The binder covers a surface made of the target's N-terminal loop and the neighbouring strands, where exposed hydrophobic side chains lie among polar and charged ones. The target is a DUF1971 domain-containing protein from Rhodobacterales, and the binder is a 121-residue nanobody.

Target sequence: MTDMLPKNAVHYATSRFTHETLPDKLRKDHSTKAGVWGLLVVQSGELLLRREDKEDFVITAGEVAVFAPQEVHSIEAMDNVEFEVQFHRQEAPDAA

Starting nanobody: QVQLQESGGGLVQAGGSLRLSCAASGRTSGIAMMGWFRQAPGTEREFVAAILVKSGITYYADSVKGRFTISIDKAKNTVYLQMNSLKPEDTAVYYCAAYVLLTPSEVERYWGQGTQVTVSS

Numbering runs sequentially along each chain and follows no antibody scheme. All structures and binding effects here are inferred by computation, not observed. Each round alters the best design so far, called the reference, and is compared with it.

Round 1 makes the change L101N in CDR3, where the leucine rests against target G62. This is predicted to impair binding severely. The variant cannot be placed reliably on the target, perhaps because a small polar amide covers this patch poorly.

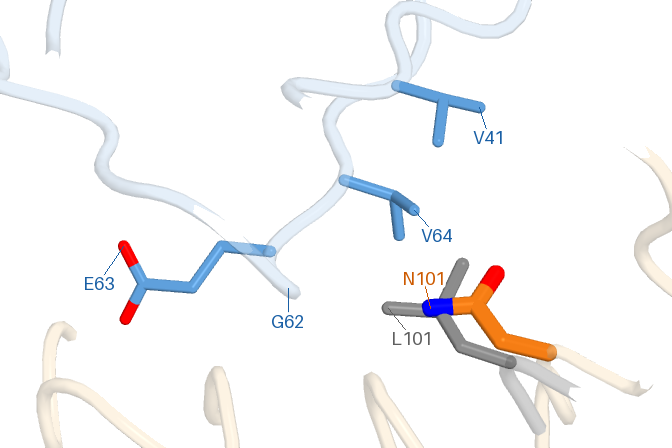
L101N near target V41, G62, E63 and V64, with the old side chain gray, the new one orange and target residues blue. Throughout, dashed lines are the polar contacts of just the one model drawn; the discussion ignores those that don't recur across predictions.

Round 2 tries R109F, also in CDR3. The arginine hydrogen-bonds to the backbone of target L5, P6 and K7 and lies against K7. The change is predicted to weaken binding. No dependable binding mode emerges, and a phenyl ring has no donor to replace those bonds.

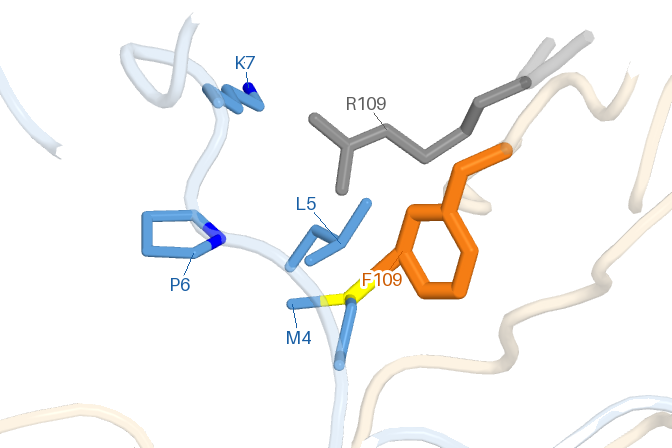
R109F beside target M4, L5, P6 and K7.

Round 3 replaces the same backbone-bonding arginine with leucine, R109L. This is predicted to impair binding. The leucine touches target M4 but offers the loop no hydrogen bond, the likely cost. Elsewhere, binder K54 trades its bond to target T60 for one to the A61 backbone, and binder S55 bonds to target E63.

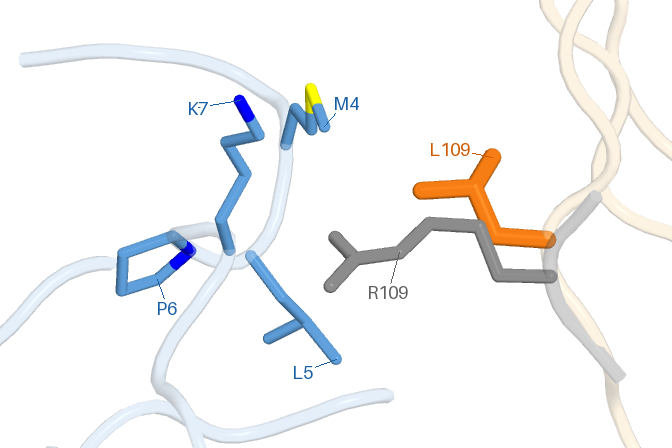
R109L with target M4 through K7.

Round 4 tests R109Q, putting an amide in place of the arginine's grip on the target loop. Predicted binding is essentially unchanged, and the reference keeps arginine. Glutamine still bonds to the backbone of target L5, suggesting that a hydrogen-bond donor matters more here than positive charge.

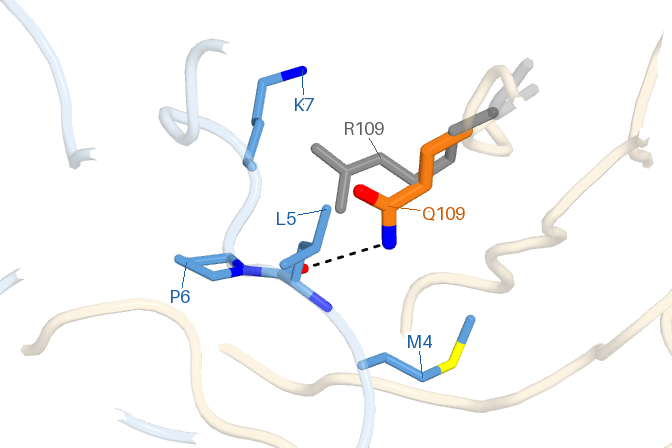
R109Q alongside target M4, L5, P6 and K7.

Round 5 introduces V107N in CDR3, where valine sits against target L39 and V41. The change is predicted to weaken binding sharply. The modelled complex becomes uncertain, plausibly because an amide pressed against two aliphatic side chains gives up water without finding a polar partner.

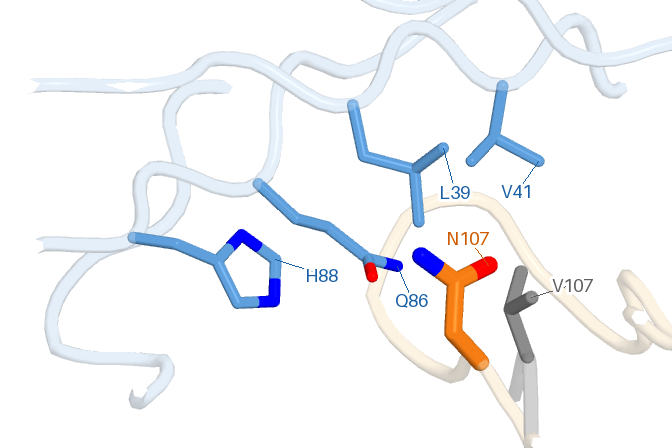
V107N laid onto the reference pose, near target L39, V41, Q86 and H88.

Round 6 makes M33Q in CDR1. The methionine contacts target M4 and V64. Glutamine is predicted to impair binding, and its placement is unreliable. The two side chains have similar reach, so polarity between hydrophobic neighbours is the probable difficulty.

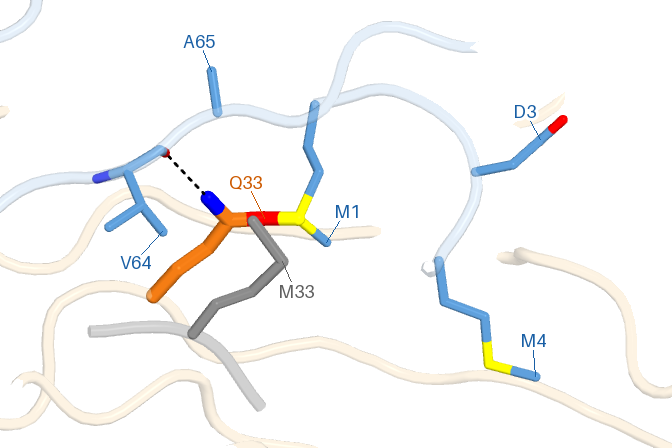
M33Q among target M1, D3, M4, V64 and A65.

Round 7 tries P104R in CDR3. The proline leans on target Q43 and bonds to it through its own backbone. The change is predicted to improve binding, and R104 enters the reference. Arginine keeps both interactions and adds a salt bridge to target E82, which likely explains the gain. The bonds to target A61 and E63 seen in round 3 reappear, while binder R109 loses two of its backbone bonds in this model.

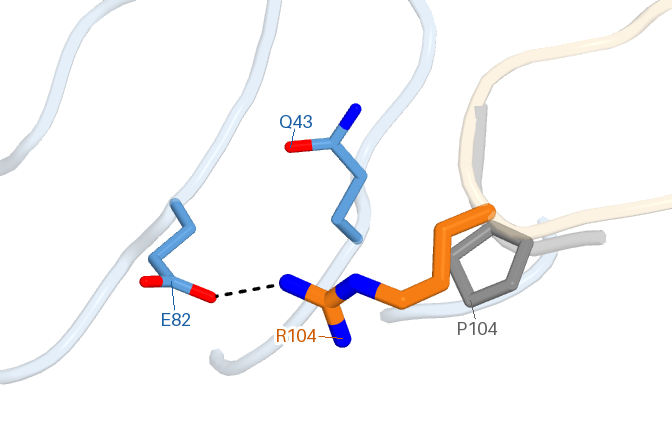
P104R with target Q43 and E82.

Round 8 combines Y59F in CDR2 with L101Q. The tyrosine touches target D3 and F57 and hydrogen-bonds to R51, while the leucine meets target G62. The pair is predicted to impair binding greatly, leaving no trustworthy arrangement of the chains. Another amide at 101 echoes round 1, but the lost tyrosine hydroxyl could also contribute.

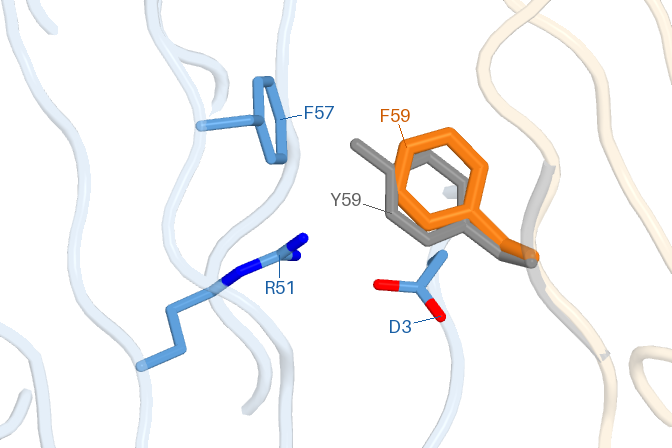
Y59F laid onto the reference pose, beside target D3, R51 and F57.

Round 9 makes L101Y, replacing the leucine beside target G62 with an aromatic ring. This is predicted to strengthen binding, and Y101 is carried forward. Tyrosine spreads across target V41, G62, E63 and V64 and hydrogen-bonds to the backbone of V42 and E63, although the bonds from binder K54 to target A61 and from binder S55 to target E63 disappear. The site seems to favor broad nonpolar cover, with polar bonds as an addition that cannot substitute for it.

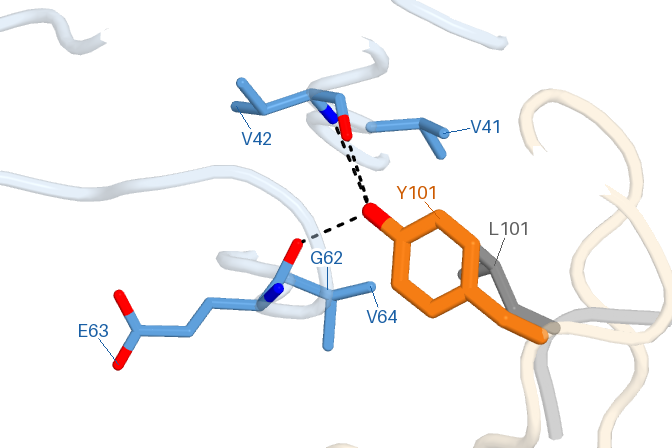
L101Y with target V41, V42, G62, E63 and V64.

Round 10 tests A32L in CDR1, where alanine fits against target E63 and V64. The change is predicted to weaken binding drastically. The nanobody has no well-defined position, possibly because leucine needs more room than this close contact allows.

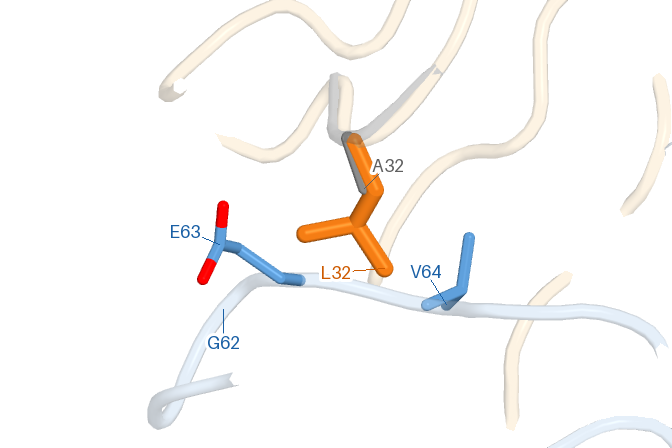
A32L laid onto the reference pose, next to target G62, E63 and V64.

Round 11 pairs Y59H with R104H. In the current reference, the tyrosine contacts target D3 and K54 and bonds to R51, and the arginine touches target Q43 and pairs with E82. Together the changes are predicted to impair binding. H59 bonds to target D3 instead of R51. H104 stays against Q43 without the salt bridge, and binder S105 loses its bonds to target Q43 and Q86. The loss around 104 is a plausible cause, though neither change is isolated.

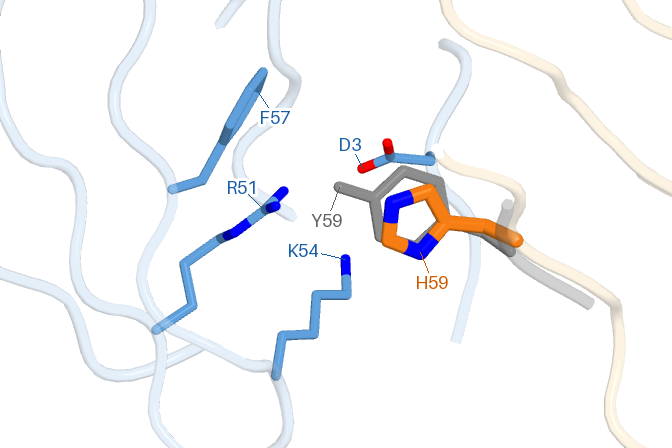
Y59H near target D3, R51, K54 and F57.

Round 12 combines A32K with S105R in CDR3. The alanine adjoins target E63 and V64. The serine touches and bonds to target Q43, and its backbone bonds to Q86. The combination is predicted to weaken binding severely, and the complex cannot be modelled with confidence. Crowding at 32 would agree with round 10, but either long side chain could be responsible.

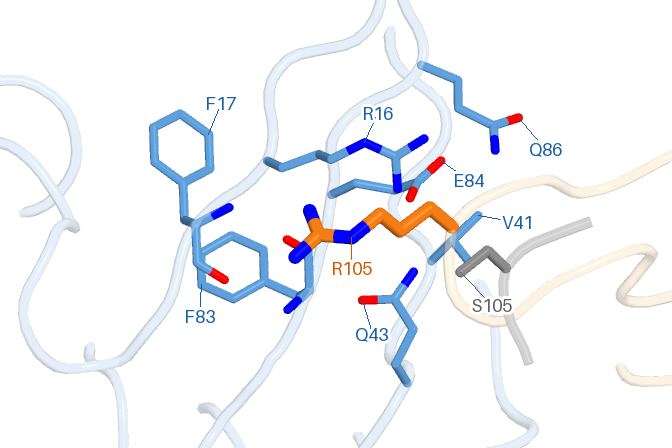
S105R laid onto the reference pose, with nearby target residues including V41, Q43, E84 and Q86.

Round 13 makes two CDR2 changes, L52N and Y59Q. The leucine lies against target F57, and the tyrosine meets target D3 and K54 and bonds to R51. The pair is predicted to improve binding, and both join the reference. N52 still touches F57, while Q59 keeps D3 and K54, reaches target M1 and gives up the R51 bond. These contacts do not clearly explain the gain, and neither change can be credited alone.

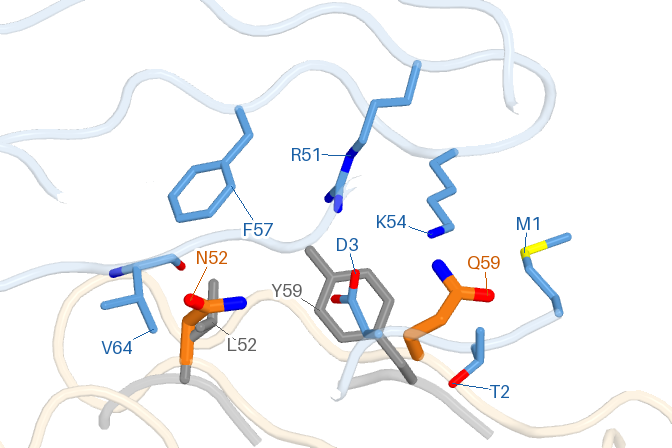
L52N and Y59Q with target residues including M1, D3, R51, K54 and F57.

Round 14 tries R109W. In this reference, the arginine bonds to the backbone of target L5 and P6 and rests on L5. The change is predicted to impair binding strongly. Tryptophan touches target L5, P6, K7 and A9 but makes no hydrogen bond, and binder Q59 loses target M1. Wider contact apparently cannot replace bonding to the backbone.

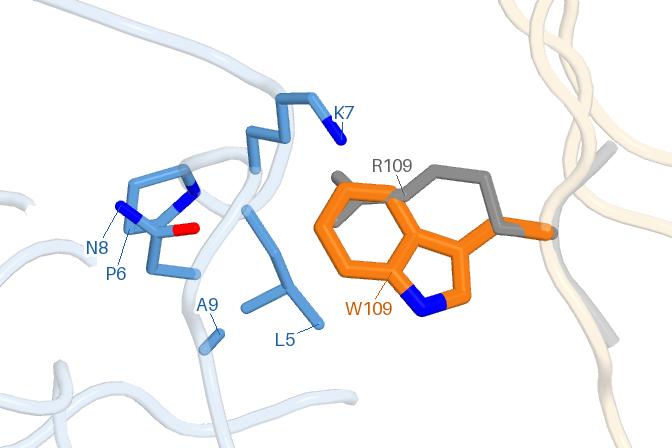
R109W along target L5, P6, K7, N8 and A9.

Round 15 reverses the charge of that loop-binding arginine with R109E. This is predicted to weaken binding. Glutamate only grazes target M4 and L5. Unlike glutamine, its charged side chain cannot donate a hydrogen bond to a backbone carbonyl, which probably accounts for the difference.

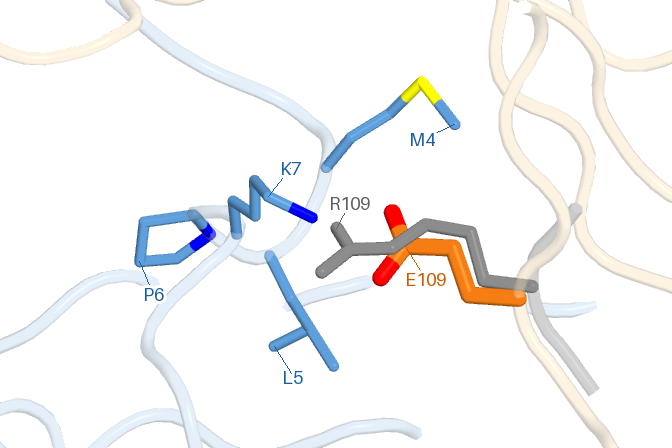
R109E near target M4 through K7.

Round 16 introduces A98R in CDR3, at an alanine in marginal contact with target M4. It is predicted to impair binding heavily, and no credible pose results. So slight a contact explains little, and the arginine may instead disturb the nanobody's own packing at the base of the loop.

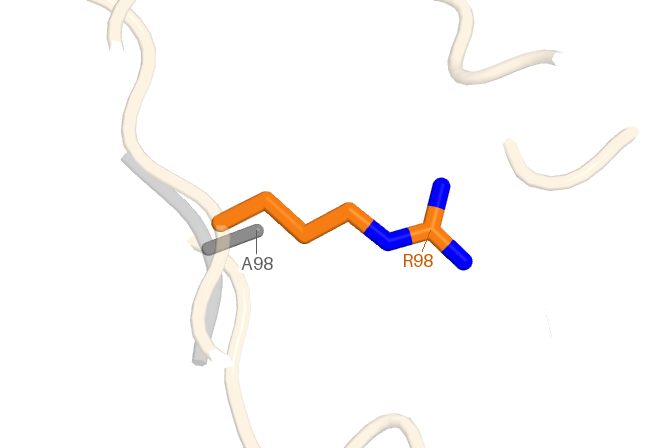
A98R laid onto the reference pose, with no target residue close enough to be drawn.

Round 17 makes G35I in CDR1, where glycine just brushes target M4. The change is predicted to weaken binding. Isoleucine gains no real contact with M4, while binder Y99 loses both that methionine and its bond to the target L5 backbone, and binder Q59 loses target M1. The added bulk seems to displace a useful neighbour.

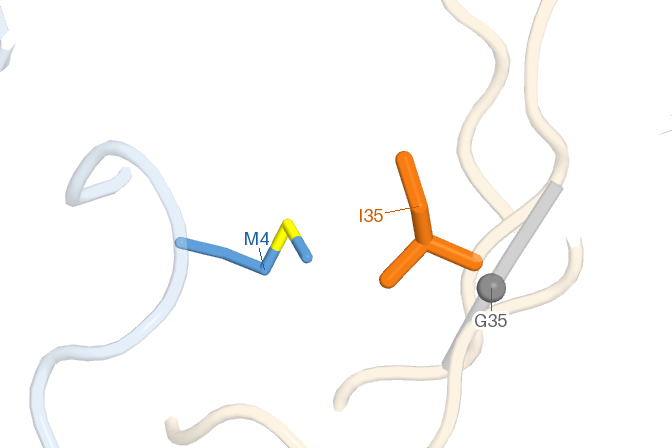
G35I beside target M4.

Round 18 tests Y99S in CDR3. The tyrosine contacts target M4, L5, L39 and V64 and bonds to the L5 backbone. Serine is predicted to weaken binding greatly, with no settled placement on the target. It is presumably too short to link the N-terminal loop to the strands as the ring does.

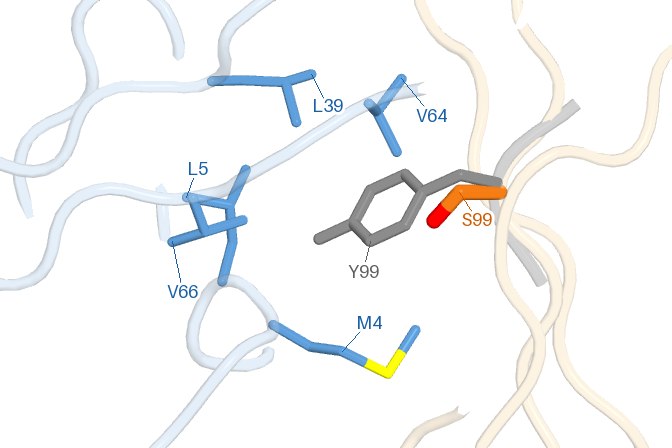
Y99S laid onto the reference pose, facing target M4, L5, L39, V64 and V66.

The best design overall is the reference from round 13, carrying L52N, Y59Q, L101Y and P104R. Together these changes are predicted to strengthen binding greatly over the start, and the interface is modelled with confidence.

Final nanobody: QVQLQESGGGLVQAGGSLRLSCAASGRTSGIAMMGWFRQAPGTEREFVAAINVKSGITQYADSVKGRFTISIDKAKNTVYLQMNSLKPEDTAVYYCAAYVYLTRSEVERYWGQGTQVTVSS

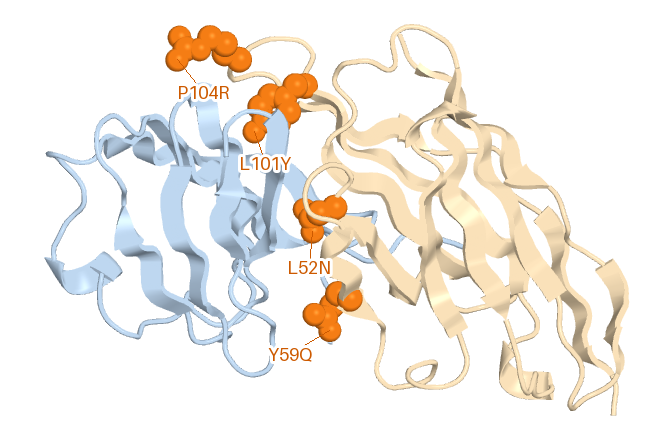
The whole final complex, with the target pale blue, the binder pale orange and side chains that differ from the start as orange spheres.

The predictions favor a binder that covers the hydrophobic patch of target M4, L5, L39, V41 and V64. Binder M33 and V107 supply nonpolar contact, while Y99 and Y101 combine broad rings with hydrogen bonds to the target backbone. Framework residues F37 and F47 also meet target M4, though neither was varied.

Around that patch, the models favor arginine at binder 104 to reach target E82, and arginine or glutamine at binder 109 to bond to the N-terminal loop's backbone. N52 and Q59 are supported only as a pair. Binder S105 bonds to target Q43 and Q86, but was never changed alone.

The changes to avoid, by these predictions, are amides at binder positions 33, 101 and 107, loss of the ring at 99, hydrophobic or acidic replacements at 109, and added bulk at 32, 35 and 98, where the small original residues are preferred.